Q: What chemical problem does a nanobody face on the DUF3850 domain-containing protein from Listeria booriae?

A: The site spans helices, strands and loops, mixing aromatic and aliphatic side chains with polar and charged groups. A binder has to cover the greasy parts while finding partners for the polar groups it takes out of water. All structures and binding effects here are model predictions, and experiments might show something different.

Q: These are the sequences, numbered sequentially along each chain rather than by an antibody scheme.

Target: MNLLERERQMMTYFLKNQTPLEITYRYFPTSSSSYKERQRMKCNDSIGAANFHMLKIAPEHFADIVHHNKRFETRINDRHFKLWDYLLLQEWENGKFTSNFLLVQINFISSAMQRENHVCMGFTFVN

Starting nanobody: QVQLVESGGGLVQPGRSLRLSCAASGYDIRFNISAWYRQAPGKQRELVASILFDGRTYYADSVKGRFTISRDNGKNTVYLQMNSLKPEDTAVYYCNVGPGRYWGQGTQVTVSS

Structure prediction before any mutation:
């Protein structure tokens, strides 16, 4: 699947799953599929606007989340992950993104007993 | 709103086949992961099979080679073909669309000699 088709699929997923429009348009600024709805939604930057992180995930870890109740990821904290941020976990295999992804929201974050500059992020699925 | 309607369960003899269907309305199944779970009496609900966005499938070891998950995007329906049924396949089978999001009511499958 090419990058443009992947972006369209993710945009459709975000809209169908009612991802906040501000987050959606941050990653797809050229897509204005609902101008009036975008104007209707206001986001106050001073009241904890959640960041959105696009991450690669290996197929075995993707399957662990889908099939074996894994609800966490350990990563280098090079993106300043924060509580309530969103993670778009994109399956990455053999140098390519597949069509598979999950949208999750960080509901726990800790550096306890982690390697330096690493965090463990617990999450839940976005509904 | 979103509804998942399951059908195809029943009582069958060992070695026979059943096909479960899950018709979705109010949601396009192409935009999430679809799965079948089952729960036998006194046991926890367990994943049986799932089908991803690109059509890749996953199966529990206990059903590999016997069960096949599929979907028909035109009918907005997810299927579970269950072949070579065994008494240990007896359970209530649940359709799931979206991990942890939408669930059907369940359909009973009973395999008895």
């Amino acid at each position: 699947m090419n990058l443009l088709e992947r972006e369209r699929q993710m945009m459709t997923y975000f809209l169908k799953n009612q991802t906040p429009l501000e987050i959606t348009y941050r990653y797809f600024p050229t897509s204005s599929s609902s101008y009036k709805e975008r104007q209707r939604m206001k986001c106050n930057d001073s009241i904890g606007a959640a960041n959105f992180h696009m991450l690669k995930i290996a197929p075995e870890h993707f399957a662990d989340i889908v099939h074996h109740n894994k609800r966490f990821e350990t990563r280098i904290n090079d993106r300043h992950f924060k509580l309530w941020d969103y993670l778009l976990l994109q399956e990455w295999e053999n140098g390519k993104f597949t069509s598979n992804f999950l949208l999750v929201q960080i509901n726990f974050i800790s550096s306890a007993m982690q390697r330096e500059n690493h965090v463990c992020m617990g999450f839940t699925f976005v509904n | 709103q979103v509804q998942l309607v399951e059908s195809g369960g029943g009582l069958v003899q060992p070695g026979r086949s059943l096909r479960l269907s899950c018709a979705a309305s109010g949601y396009d199944i192409r935009f999430n992961i679809s799965a079948w779970y089952r729960q036998a009496p006194g046991k926890q609900r367990e994943l049986v099979a799932s089908i991803l966005f690109d059509g890749r499938t996953y199966y529990a070891d206990s059903v590999k080679g016997r069960f096949t998950i599929s979907r028909d995007n035109g009918k907005n329906t997810v299927y579970l073909q269950m072949n070579s049924l065994k008494p240990e396949d007896t359970a209530v089978y649940y359709c799931n669309v979206g991990p942890g999001r939408y669930w059907g009511q369940g359909t009973q499958v009973t395999v008895s000699s």

The first trial makes two substitutions in the binder's CDR2. Do L52Y and F53Q improve predicted affinity?

A: Yes, it improves, and both enter the parent sequence, the best design so far. L52 lies against target N100, whereas Y52 also reaches F62 and H67, hydrogen bonding to the latter. Q53 gives up the phenylalanine's packing on target Y13, S99 and F101, keeps the backbone hydrogen bond to N100 and adds a bond to the F101 backbone. The pose also shifts, so this trial cannot divide the credit.

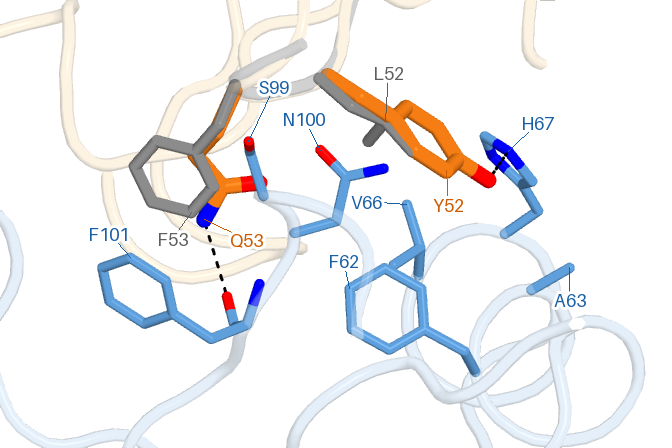
L52Y and F53Q, with old side chains in gray, new ones in orange and target residues, including F62, H67, N100 and F101, in blue. Throughout, dashed lines are the polar contacts of just the one model drawn; the text counts only contacts that most of the models share.

Q: Is P99V, in CDR3, a predicted improvement or a regression?

A: An improvement, and it is carried forward. Proline rests on target V66, L102 and F125, and valine keeps only V66 and F125, so the contacts do not explain the gain. Valine may suit the loop's shape better while remaining hydrophobic.

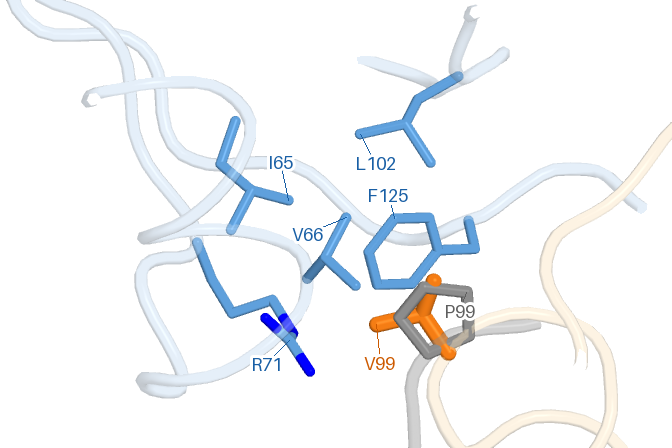
P99V beside target V66, L102 and F125.

Q: Would D54N, in CDR2, be expected to mature affinity?

A: Yes, it does in the model, and N54 joins the parent sequence. The aspartate hydrogen bonds to target N100 but sits near the like charge of E91. Asparagine keeps the N100 bonds and adds one to the target's T98 backbone. That bond and the relief of repulsion probably outweigh a salt bridge lost between binder D28 and target K16.

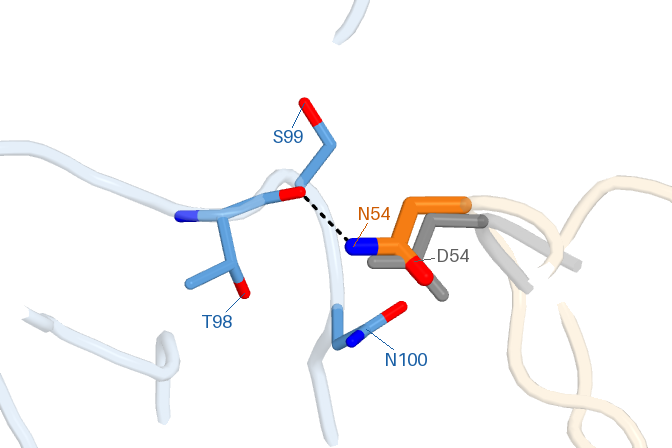
D54N with target T98, S99 and N100.

Q: Is Y52L with Q53S, both in CDR2, a predicted upgrade?

A: No, a large downgrade, and neither is kept. Leucine retains target F62 and N100 but loses V66 and H67. Serine hydrogen bonds to target N100 and the S99 backbone, yet lacks glutamine's packing and its bond to the F101 backbone. Binder F31 also comes off target Y13. Either substitution, or their combination, could be responsible.

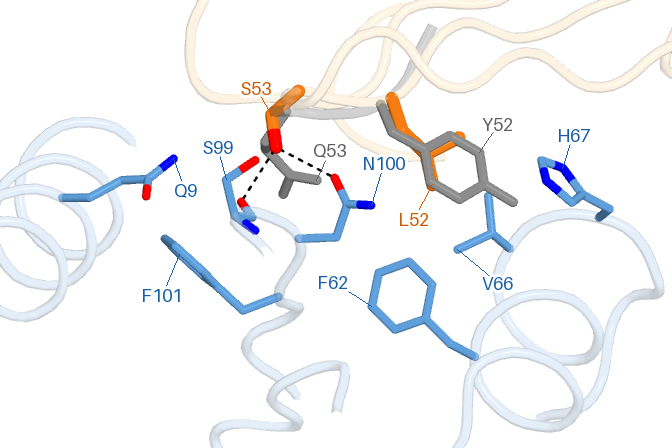
Y52L and Q53S near target F62, V66, H67, N100 and F101.

Q: Where does D28T, in CDR1, land relative to the parent sequence?

A: On par in predicted binding, so D28 stays. The aspartate lies against target Y13 and makes a backbone hydrogen bond with it, while threonine has no lasting contact. Those interactions appear to contribute little.

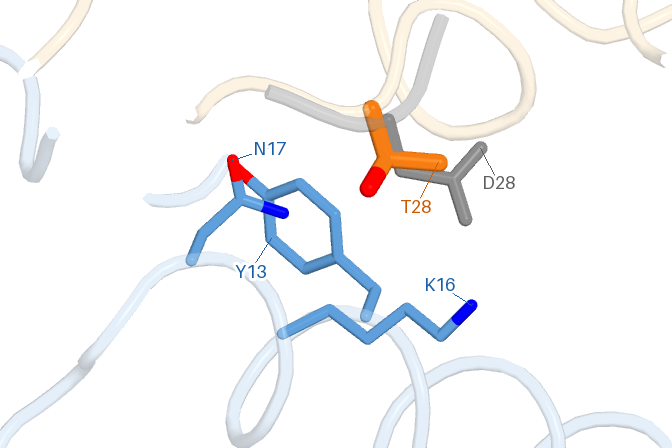
D28T near target Y13, K16 and N17.

Q: Does Y52N, in CDR2, raise predicted affinity?

A: No, it drops sharply, and Y52 is retained. Tyrosine spans target F62, V66, H67 and N100. With asparagine the model cannot place the binder reliably, so there are no new contacts to read. A small polar amide is probably a poor cover for this largely hydrophobic patch.

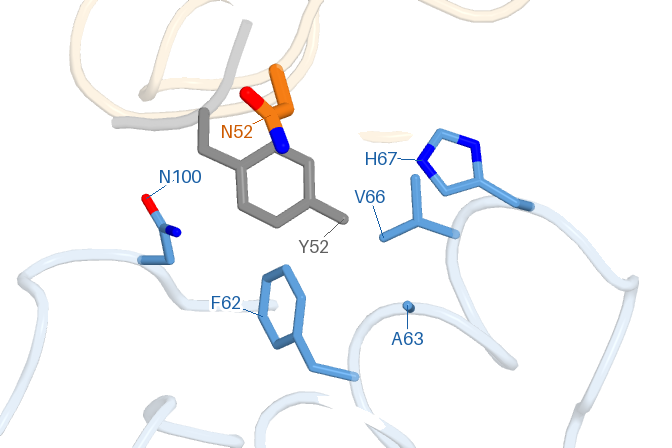
Y52N with target F62, V66, H67 and N100.

Q: For modelled binding, is Y102L in CDR3 a step forward or back?

A: Neither, and it is not adopted. Tyrosine only grazes target N127 and leucine makes no consistent contact, so there seems to be little at stake.

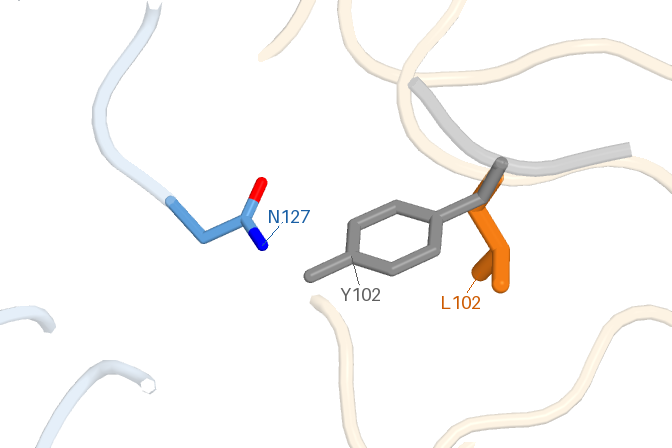
Y102L beside target N127.

Q: Does N32A, in CDR1, count as affinity-maturing?

A: No, predicted affinity stays flat, and N32 remains. Asparagine brushes target Y13 and N127, and alanine holds on to neither. The amide appears dispensable for binding.

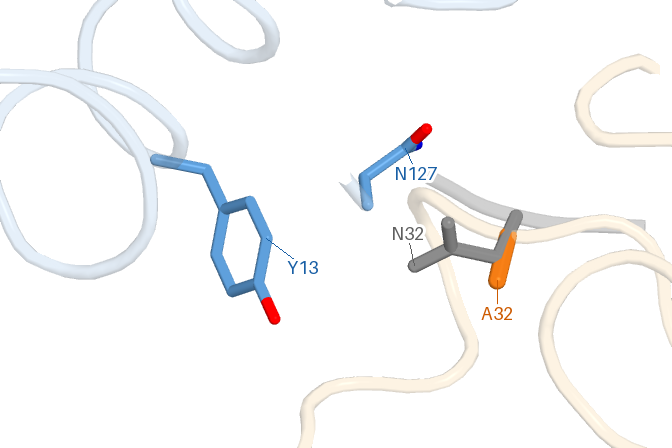
N32A near target Y13 and N127.

Q: Are F31Y in CDR1 and R101E in CDR3 together an upgrade?

A: No, the prediction is more of a sidegrade, and the parent sequence stands. Y31 keeps target Q9 and Y13, trading F101 for T12. E101 still rests on target N127 but loses arginine's hydrogen bond to the F125 backbone, while binder N32 gains one to target Y13. Even a charge reversal seems tolerated, though the substitutions could offset each other.

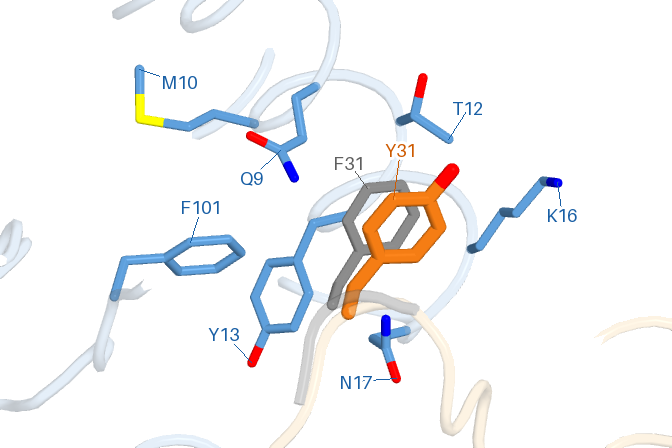
F31Y with target Q9, T12, Y13 and F101.

Q: Where does R101H, in CDR3, fall in predicted binding?

A: Level with the parent sequence, which keeps R101. Histidine stays against target N127 and hydrogen bonds to it instead of the F125 backbone. Binder N32 also bonds to N127. This end of the target chain seems to accept different polar arrangements.

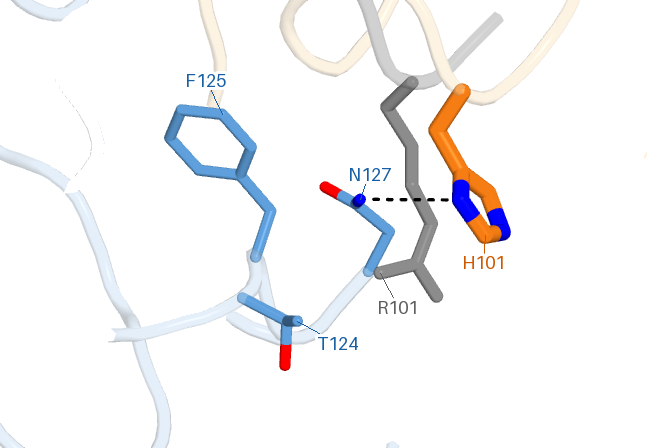
R101H beside target T124, F125 and N127.

Q: Does F31W, in CDR1, improve computed affinity?

A: No, it holds steady, and F31 stays. Tryptophan meets the same target residues as phenylalanine: Q9, Y13 and F101. The larger ring apparently fits without finding anything more to grip.

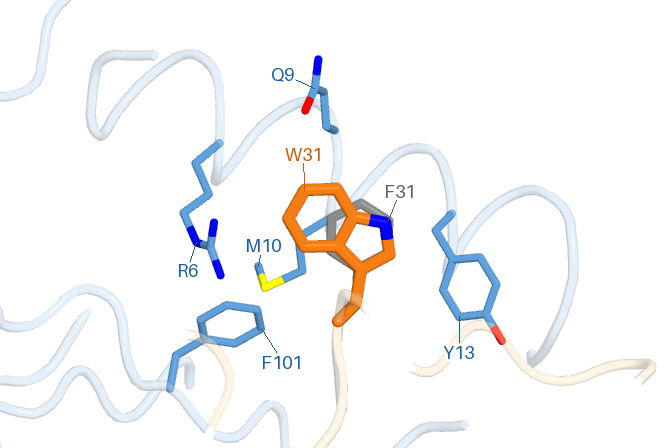
F31W against target Q9, Y13 and F101.

Q: Is restoring the starting CDR2 residue with Q53F an improvement or a regression?

A: A large regression in predicted binding, so Q53 remains. Phenylalanine keeps the backbone hydrogen bond to target N100, contacts N100 and F101, and adds Y13. It cannot replace glutamine's bond to the F101 backbone, however, and binder R101 loses its bond to target F125. This trial isolates position 53 and suggests that satisfying the strand's backbone is worth more than added aromatic contact.

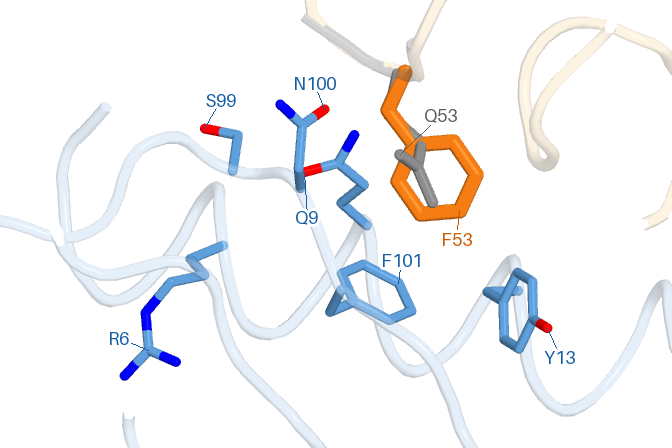
Q53F near target Y13, N100 and F101.

Q: Would D28Y in CDR1 with Y58F in CDR2 mature affinity?

A: No, modelled affinity is about the same, and both are left out. Position 28 exchanges its contacts with target Y13 for packing on K16. F58 lies on target H67 as tyrosine does, suggesting that the hydroxyl is unnecessary. The bond from binder R101 to target F125 disappears here too, so its loss alone is unlikely to explain a large drop.

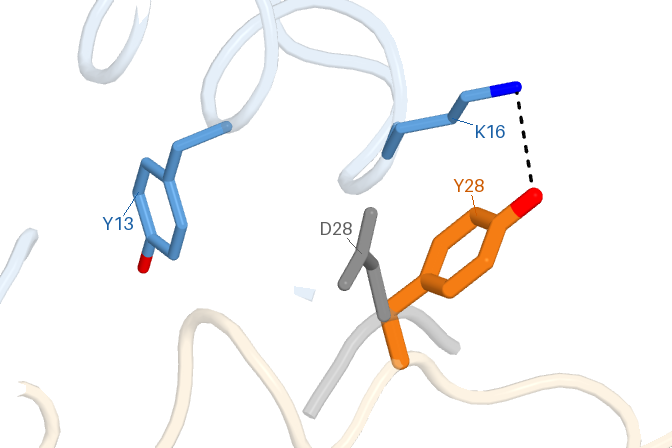
D28Y beside target Y13 and K16.

Q: Is R56K, in CDR2, an upgrade?

A: No, a predicted sidegrade, and R56 is kept. Both residues form a salt bridge with target E91, so either positive group seems to serve. This does not test removing the charge.

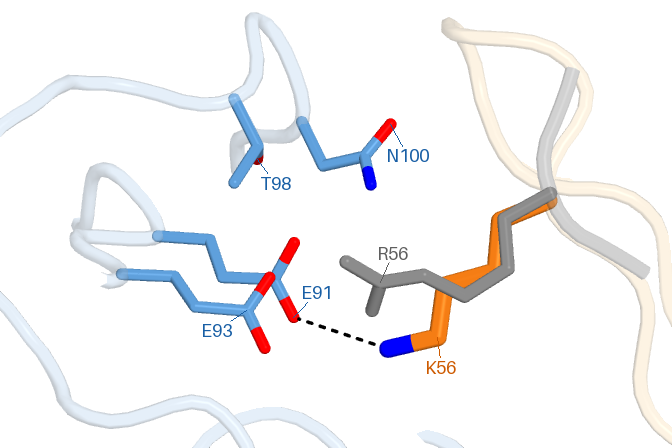
R56K near target E91, E93, T98 and N100.

Q: Where does the CDR1 pair Y27I and D28A land?

A: On par by prediction, leaving the parent sequence unchanged. Y27 only skims target Y13 and N127, and isoleucine has no regular partner. A28 gives up target Y13 and just brushes N17. This stretch of the loop again looks peripheral.

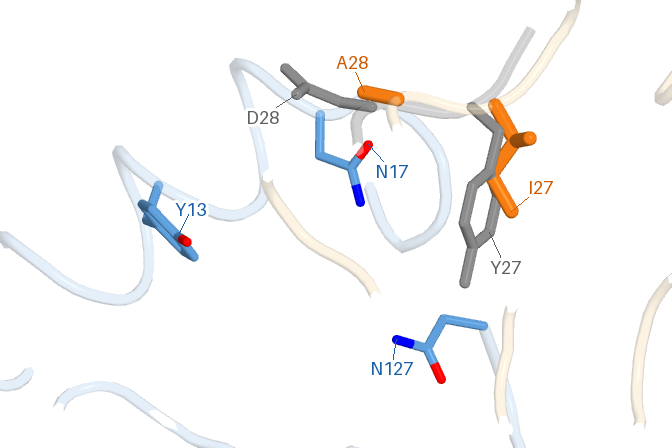
Y27I and D28A near target Y13, N17 and N127.

Q: Does Y52L on its own, in CDR2, improve predicted affinity?

A: No, it is steady, and Y52 stays. Leucine keeps target F62 and N100 while losing V66 and H67, including the hydrogen bond. Since leucine is tolerated and asparagine is not, hydrophobic bulk probably matters more than that bond. It also points to Q53S, alone or in combination with leucine, as the cause of that pair's large drop.

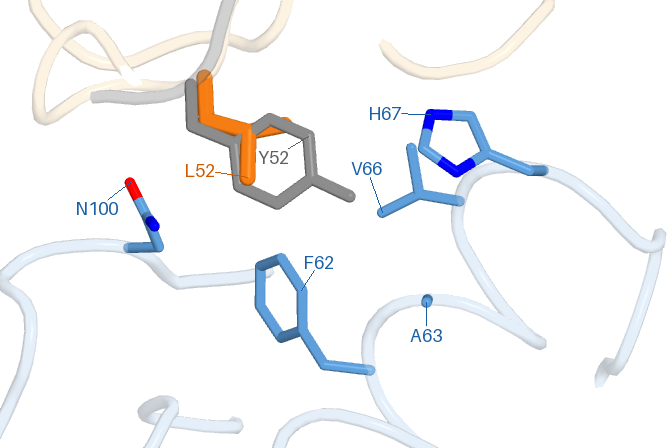
Y52L with target F62, V66, H67 and N100.

Q: Are Q53W and Y58Q, both in CDR2, an improvement or a regression?

A: A large predicted regression, and both are discarded. The glutamine that bonds to the target's F101 backbone goes, as does the ring on target H67, and no dependable pose emerges. Tryptophan may be too bulky beside the strand, but the loss of Y58 could also be to blame.

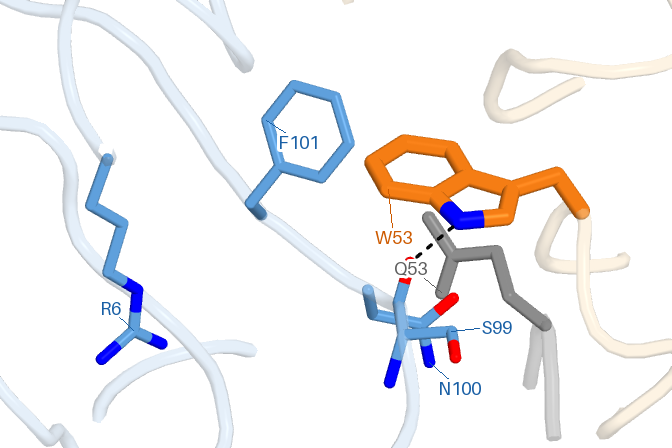
Q53W near target S99, N100 and F101.

Q: Is F31M, in CDR1, expected to mature affinity?

A: No, it stays flat, and the parent sequence keeps F31. Methionine covers target Q9, Y13 and F101 as phenylalanine does, so a sizeable nonpolar side chain seems sufficient, aromatic or not.

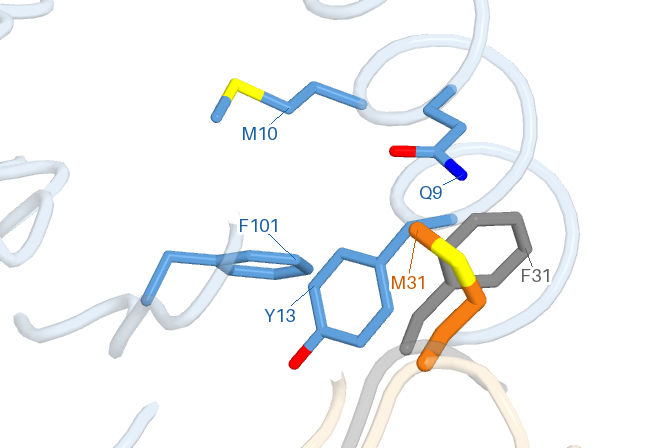
F31M against target Q9, Y13 and F101.

Q: Is Y27H in CDR1 with Q53L in CDR2 an upgrade?

A: No, a downgrade in predicted binding, and neither is carried forward. H27, like tyrosine, only brushes target Y13 and N127, now also N17. L53 keeps the backbone bond to target N100 and contact with F101, but loses packing on N100 and the bond to the F101 backbone. Given Q53F, leucine is the likelier cause, though it is not isolated here.

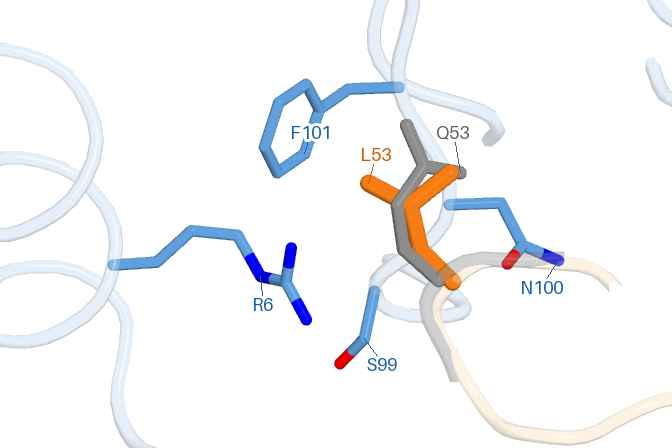
Q53L beside target S99, N100 and F101.

Q: Which design is best overall?

A: The one carrying L52Y, F53Q, D54N and P99V. It is predicted to bind far better than the start, with moderate confidence in the modelled interface.

Final nanobody: QVQLVESGGGLVQPGRSLRLSCAASGYDIRFNISAWYRQAPGKQRELVASIYQNGRTYYADSVKGRFTISRDNGKNTVYLQMNSLKPEDTAVYYCNVGVGRYWGQGTQVTVSS

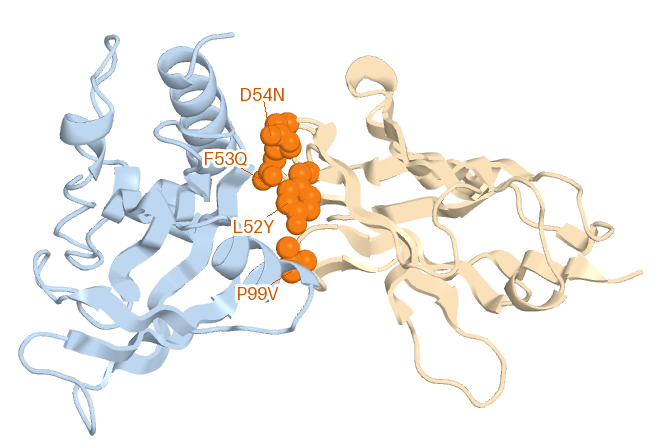
The final complex, with the target in pale blue, the binder in pale orange and side chains that differ from the start as orange spheres.

Q: What does this target want from a binder?

A: The predictions favor a CDR2 that hydrogen bonds along target T98 to F101. Glutamine at binder position 53 reaches the F101 backbone, and neutral asparagine at 54 bonds to T98 and N100 without repelling E91. Position 52 needs hydrophobic bulk against target F62, from tyrosine or leucine, and valine is preferred to proline at 99, against target V66 and F125.

Around that core, the better designs keep a positive charge at binder 56 for target E91, a ring at 58 on target H67 and a sizeable hydrophobic residue at 31 on target Q9 and Y13. Binder positions 27, 28, 32, 101 and 102 tolerate the substitutions tried in the level trials, without predicted gain. The predictions argue against asparagine at 52, an acid at 54, and exchanging Q53 for a hydrophobic residue or, probably, one as short as serine.